How can a small helical protein hold on to a surface that mixes greasy side chains, exposed backbone and charges of both signs? That is the problem posed by this site on a polymerase nucleotidyl transferase domain-containing protein from Cytobacillus. Every structure and outcome here is computed: the verdicts describe predicted interface quality, and no experiment supports them.

The target sequence: MLLERAGKRKERAKQILKELSLLERWSRIGEVYVVGAYAYDLMVDCDIDIEVFCDEPNANQVFSMLAEIVDHPQVVDIKYHNYLNESFNGLYFKILYKYDNLEVWKIDMWLFPKSHKGPLSRDLVKEMQYSLTHESRTHILSIKEELSKRELTYPSIFVYRAVLEDGIINSEQFYDWLADQDITRWTHWKPARKGEKYSGDQKAN

The starting design, a 72-residue minibinder: NEYLIRIFRYMDKEYPEELAALAKTPAQREALAKVRAALASGDYSGLTDDVKRQFHKVFLAVIRKDDKEESD

In silico complex, binder last:
Amino acid sequence: MLLERAGKRKERAKQILKELSLLERWSRIGEVYVVGAYAYDLMVDCDIDIEVFCDEPNANQVFSMLAEIVDHPQVVDIKYHNYLNESFNGLYFKILYKYDNLEVWKIDMWLFPKSHKGPLSRDLVKEMQYSLTHESRTHILSIKEELSKRELTYPSIFVYRAVLEDGIINSEQFYDWLADQDITRWTHWKPARKGEKYSGDQKAN
Amino acid sequence: NEYLIRIFRYMDKEYPEELAALAKTPAQREALAKVRAALASGDYSGLTDDVKRQFHKVFLAVIRKDDKEESD
């Protein structure tokens, strides 16, 4: 049931991406990565996250691409913000896609220079794909669905860490786990590599 | 912390009396008042980390009580 719902959510995300030809359109601009819950089969919410990498981000080029889809009847909103001279150093875009009268999808898209040093969401994808099991997927999805039902907008990374690092299995345990966390450090937290390096690390070879 | 502000807004809208009832320490009552003032004004720049932590404790108390009542 939980895994089936996540699979159906991902299939709908694929439909939307295909309907807009969105990955193909972005590929004309840079290297395209679908990241987040889509990438590791943990979808609960109607969110698609895309990171695109190019030599020199150009907002005009992206707006020319968006002009090709803005008349699509289900594309109901587009947001843009220029962060190139800020800590994130990228161009941010969001599409709101109205699947039906009950369901609106958020497509978050970042265009970064290839020189971007920051933490990359695609590195989290690799760590998640390596670490996830059938059991941990079930625990993560059950917690994510409860948070979604209650409209509690905690970053999903808290759920992933709670389950994968501390063995949390349900929402009641998650709330107890949260009480022991410094939830304000999240505002200063940047994703770090989850793979630990230590003296004699064989993977560094 | 944009996610915290969204949570704070939702909780204050849905559980305003429960938040007041479960803010038991002076620090928690002060945090509730500051968060409500910020929600009313739209200016969150003055919310310190300690205020956010104290309010978060109150709302976790609300959530735990609500879960317990639903399981009964």

The binder's first helix lies mainly along the target loop from Glu151 to Pro155. Its fourth helix meets a second loop around Ile183 and helical residues including Arg150, Tyr175 and Ala179. Residues numbered above 100 are the target's, and all others named here are the binder's. Each candidate is made from the current lead and compared with it, beginning with the starting design.

It is through Leu60→Trp that the binder is first modified, and its predicted affinity falls sharply. Leu60 rests against the target's Leu178 and Ala179, whereas the tryptophan variant has no reliable placement on the target. The double ring is probably too bulky for the space between the helices.

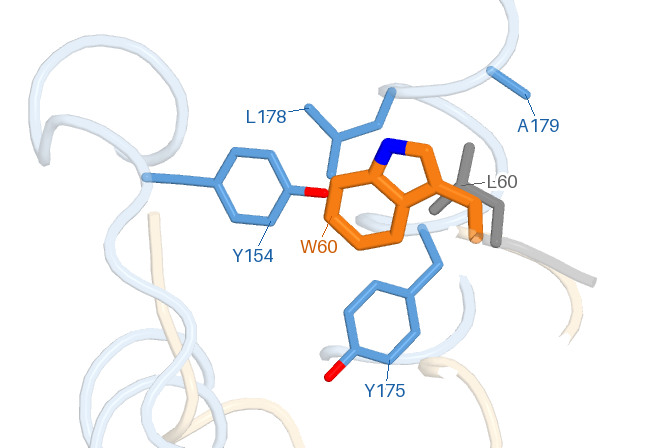
Leu60→Trp laid onto the earlier design's pose near Leu178 and Ala179, with the old side chain gray, the new one orange and target residues blue. In every panel, a dashed line is a polar contact in that particular model; some don't hold up in repeat predictions, and the text doesn't count them.

What is modeled next is Arg6→Pro/Asp49→Ala/Leu60→Phe, and it appears to impair binding severely. In the lead, Arg6 grazes Thr153 and Asp49 touches Thr184, but this candidate yields no trustworthy complex. Proline may disrupt the first helix, and position 60 again receives a ring, so the blame cannot be assigned to one replacement.

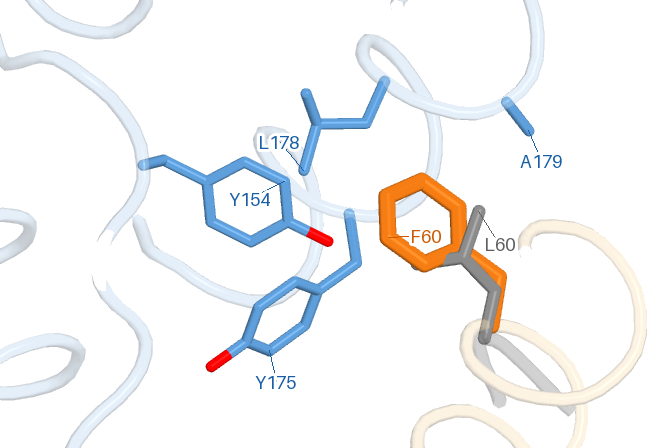
Leu60→Phe laid onto the earlier design's pose, beside Tyr175, Leu178 and Ala179.

Swap in Asn1→Gln/Tyr3→Leu/Arg64→Gly and the design ends up a much weaker binder in the prediction. Asn1 hardly meets the target, but Tyr3 lies across Thr153, Tyr154, Pro155 and Phe158, and Arg64 forms a salt bridge with Asp176. The candidate cannot be placed with confidence, plausibly because it gives up both a broad ring and a charge pair.

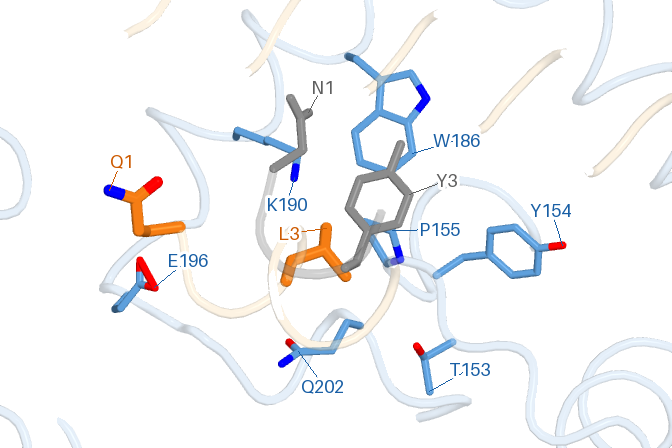
Tyr3→Leu and Asn1→Gln, shown with Thr153, Tyr154 and Pro155.

In terms of predicted binding, Tyr3→Trp/Asp66→Arg/Asp67→Val is an improvement over the current lead. Trp3 lacks tyrosine's hydrogen bond to the Ile183 backbone, but keeps the backbone hydrogen bond to Thr153 and still covers Tyr154, Pro155 and Phe158. Both aspartates surrender salt bridges to Arg150, which their successors only brush, and the binder's Glu70 takes over the pairing. Removing Asp67 also takes a negative charge away from Glu146. The larger ring or the eased repulsion could explain the gain, and all three replacements are carried forward.

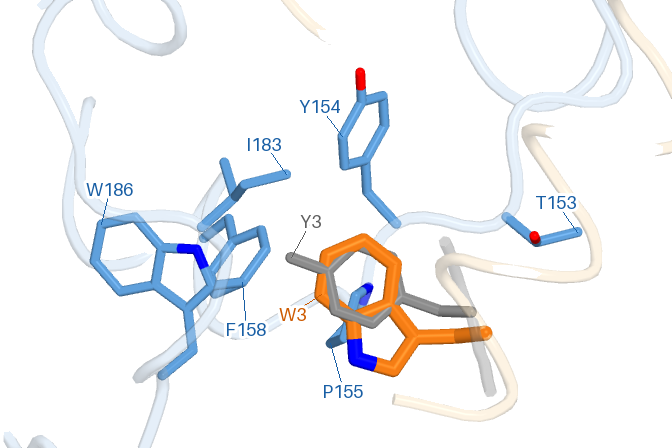
Tyr3→Trp, shown with Tyr154, Pro155, Phe158 and Ile183.

Following Trp3→Ile, the complex is predicted to be less stable. Isoleucine reaches only Pro155, losing Tyr154, Phe158 and the backbone hydrogen bond to Thr153. Because this replacement comes alone, it suggests that being hydrophobic is not enough at position 3, and that a wide, flat surface matters.

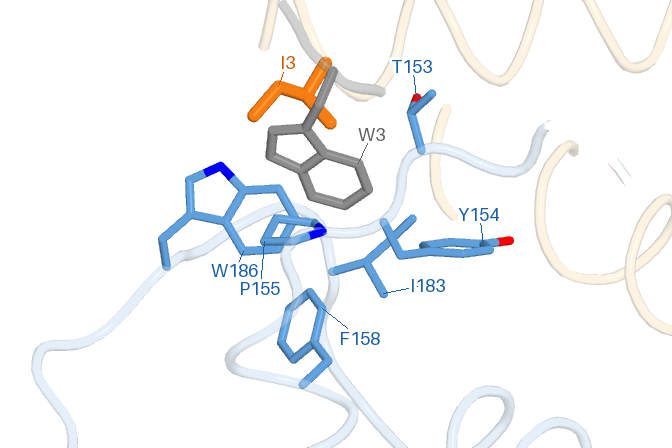
Trp3→Ile, shown with Thr153, Tyr154, Pro155 and Phe158.

The expected effect of Arg6→Lys/His56→Arg on affinity is strongly detrimental. His56 sits against Tyr154 and Ile183 and hydrogen bonds to the tyrosine, while the candidate finds no dependable binding position. The change at position 6 is conservative and peripheral, so the likelier cause is exchanging a compact ring for a long, charged chain.

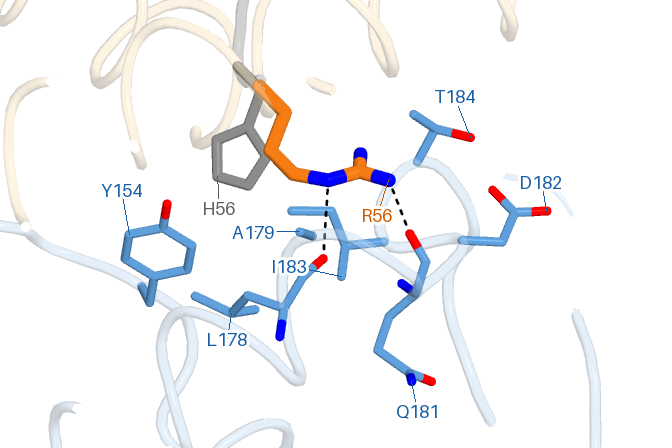
His56→Arg, shown with Tyr154, Leu178 and Ile183.

It is through Ile7→Leu that the binder is next modified, and its computed affinity rises. Isoleucine touches Thr153 and Tyr154, whereas leucine touches Leu152 and Tyr154. Nearby, Tyr10 gains a hydrogen bond to the Arg150 backbone and Trp3 loses its bond to Thr153. Leucine and isoleucine are isomers, so the benefit probably comes from shape, with the more distant branch suiting Leu152. This candidate becomes the current lead.

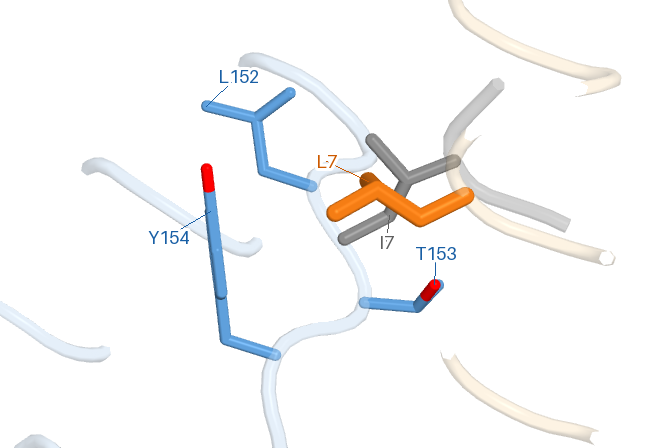
Ile7→Leu, shown with Leu152, Thr153 and Tyr154.

What is modeled in this case is Trp3→Met/Leu7→His/Glu70→Asp, and it appears to weaken binding greatly. No credible complex emerges, leaving only the old contacts to reason from. The ring over Pro155 is gone, a polar group replaces the leucine against Leu152 and Tyr154, and the partner of Arg150 is shortened. Any of these could contribute.

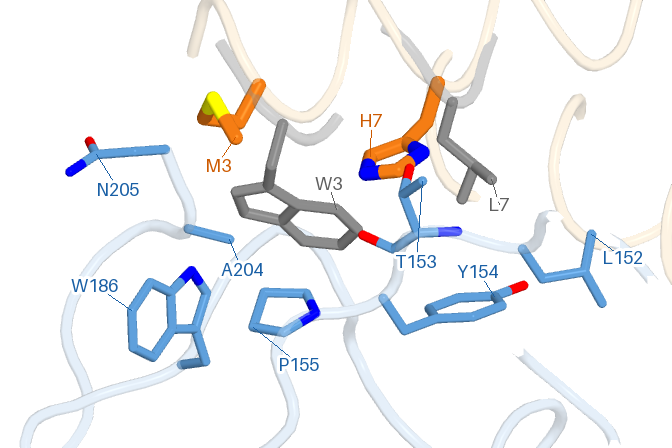
Trp3→Met and Leu7→His laid onto the earlier design's pose, beside Leu152, Tyr154 and Pro155.

Swap in Glu2→Thr/Val67→Lys/Glu70→Asp and the predicted result is a weaker binder. Position 2 has no lasting target contact either way. Lys67 makes a salt bridge to Glu172 where valine only skimmed the surface, but Asp70 loses the bridge to Arg150, and Arg64 loses a hydrogen bond to the Tyr175 backbone. The new charge pair apparently does not repay those losses.

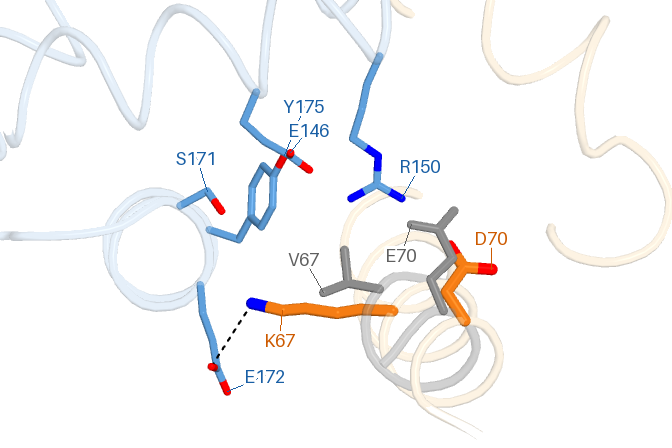
Val67→Lys and Glu70→Asp, shown with Arg150, Glu172 and Tyr175.

In terms of modeled binding, Met11→Tyr/Lys52→Ile/His56→Tyr is a large step backward. Each new residue finds partners: Tyr11 reaches Tyr154 and Pro155, Ile52 adds Ile183 to the existing Thr184 contact, and Tyr56 hydrogen bonds to the Leu178 backbone instead of Tyr154. However, the binder shifts, so that Trp3 leaves Tyr154 and Leu7 leaves both Leu152 and Tyr154. New contacts have to be weighed against those they displace.

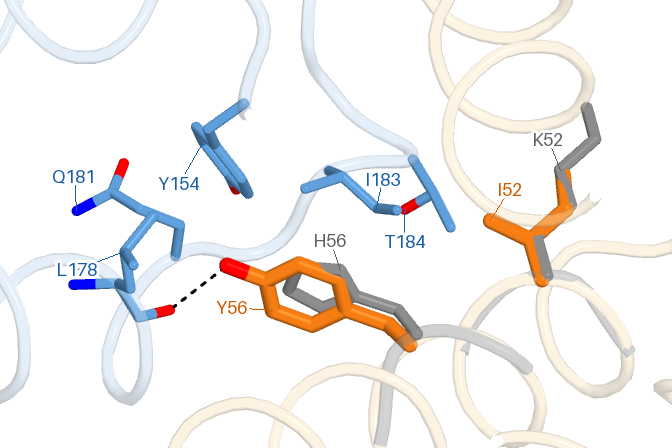
His56→Tyr and Lys52→Ile near Tyr154, Leu178 and Ile183, with the old binder laid onto the new pose.

Following Leu7→Phe, the computed complex is less stable. Phenylalanine touches Leu152 and Tyr154 just as leucine does, so the contacts do not explain the decline. A rigid ring may simply fit less comfortably, and Leu7 stays.

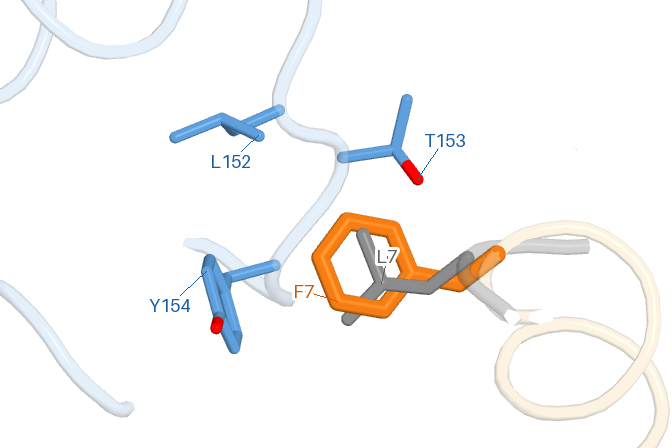
Leu7→Phe, shown with Leu152, Thr153 and Tyr154.

The expected effect of Leu60→Trp, now made on the current lead, is highly detrimental to affinity. Leucine's fit against the target helix again gives way to a complex with no dependable arrangement. The replacements adopted elsewhere do not seem to make room for tryptophan.

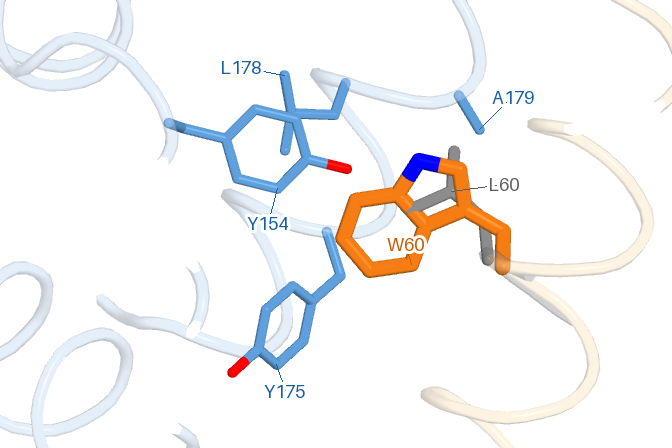
Leu60→Trp, shown with Tyr154, Tyr175, Leu178 and Ala179.

It is through Tyr10→Leu/Phe59→Val that the lead is modified here, and its predicted affinity rises substantially. Leu10 gives up the hydrogen bond to the Arg150 backbone, keeps Glu151 and adds Leu152. Phe59 had rested on Leu152, while Val59 merely grazes Tyr154. Meanwhile, Trp3 regains its backbone bond to Thr153 and reaches Ile183, and Arg6 settles against Thr153. Removing two bulky rings may let the first helix seat better, though neither replacement is tested alone. Both are carried forward.

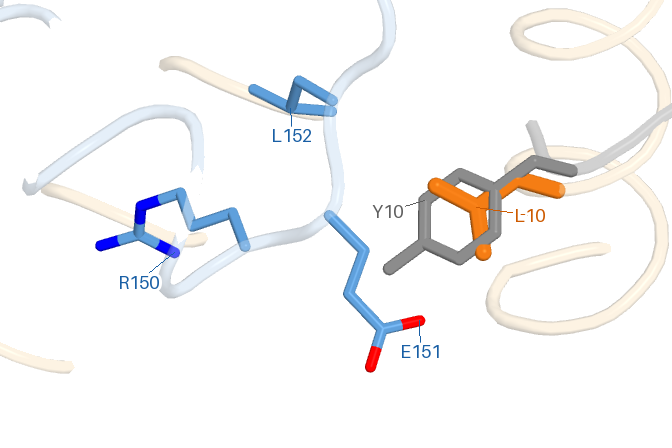
Tyr10→Leu, shown with Arg150, Glu151 and Leu152.

What is modeled now is Leu4→Ile/Leu7→Lys/Arg64→Glu, and it appears to damage binding badly. In the lead, Leu4 touches Ile183, Leu7 lies against Leu152 and Tyr154, and Arg64 pairs with Asp176. The candidate's placement is uncertain, but chemistry suggests two problems: lysine brings charge to a hydrophobic patch, and glutamate would face another acid.

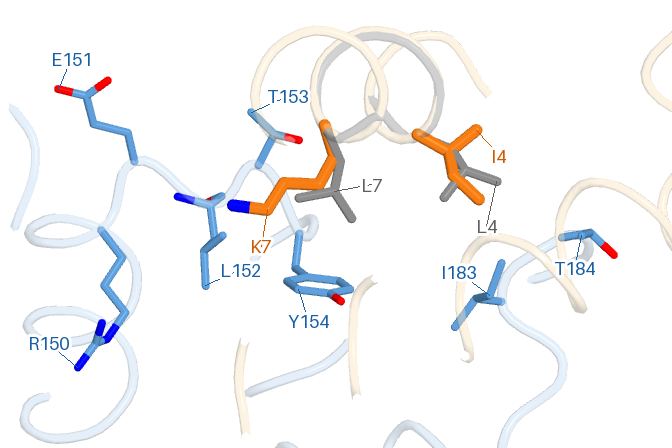
Leu7→Lys and Leu4→Ile laid onto the earlier design's pose, beside Leu152, Tyr154 and Ile183.

Swap in Leu60→Tyr/Glu70→Asp and the design is expected to bind more weakly. Tyr60 keeps Tyr175 and Ala179 and hydrogen bonds to Asp176, but it loses Leu178, and Arg64 loses its bond to the Tyr175 backbone. Asp70 retains the Arg150 salt bridge this time, which points tentatively to the ring at position 60.

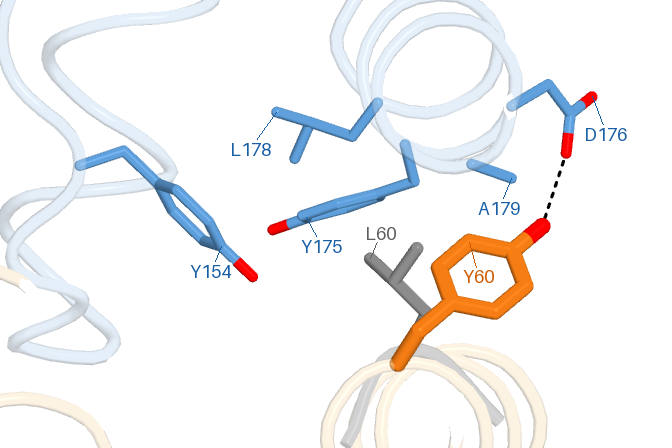
Leu60→Tyr, shown with Tyr175, Asp176, Leu178 and Ala179.

In terms of predicted binding, Trp3→His/Ala61→Pro is a step backward from the current lead. Histidine keeps Pro155 and the backbone bond to Thr153, but no longer covers Tyr154, Phe158 or Ile183. Position 61 stays out of steady contact with the target, yet proline could distort the fourth helix, so either replacement may be responsible.

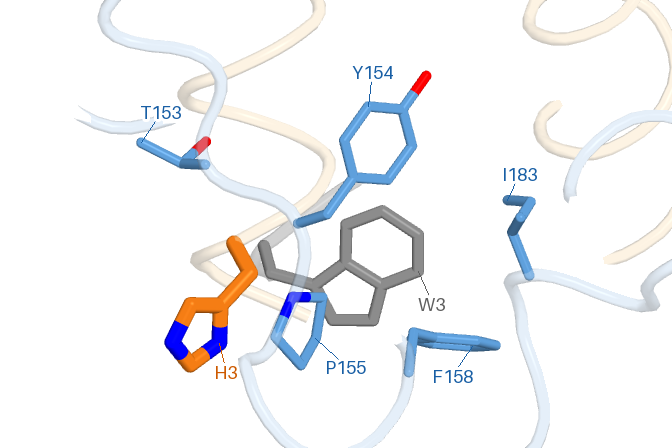
Trp3→His, shown with Tyr154, Pro155, Phe158 and Ile183.

The best design of the series therefore carries Tyr3→Trp/Ile7→Leu/Tyr10→Leu/Phe59→Val/Asp66→Arg/Asp67→Val. It ranks far above the starting design, and its interface is predicted with confidence.

Its sequence: NEWLIRLFRLMDKEYPEELAALAKTPAQREALAKVRAALASGDYSGLTDDVKRQFHKVVLAVIRKRVKEESD

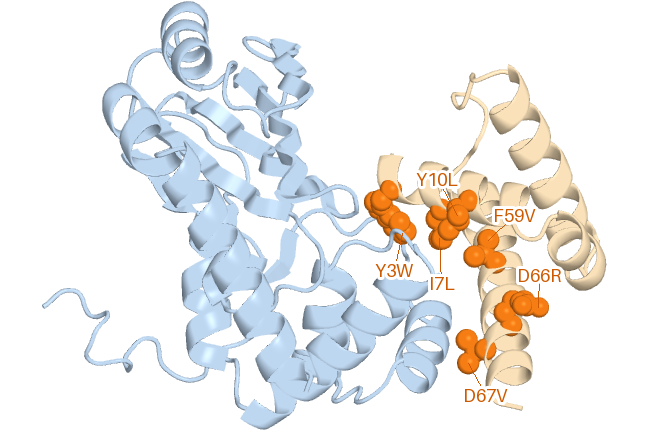
The whole final complex, with the target pale blue, the binder pale orange and the side chains that differ from the start as orange spheres.

What this target wants, according to the predictions, is well-fitted hydrophobic cover around Leu152, Tyr154 and Pro155. On the binder's first helix, they favor a broad aromatic such as tryptophan at position 3, and leucine over isoleucine or phenylalanine at position 7. On the fourth helix, they favor keeping the compact His56 bonded to Tyr154, and Leu60 against Leu178 and Ala179. Smaller aliphatic residues at positions 10 and 59 are favored as a pair. Around this core, the best design matches charges, with Arg53 facing Asp182, Arg64 facing Asp176 and Glu70 facing Arg150, although none of these pairs is tested in isolation.

The predictions disfavor aromatic rings at position 60 and smaller side chains at position 3. With less certainty, since the evidence comes from combined replacements, they also argue against larger residues at 56, polar or charged ones at 7, acids facing the target's acids, and proline within either contacting helix.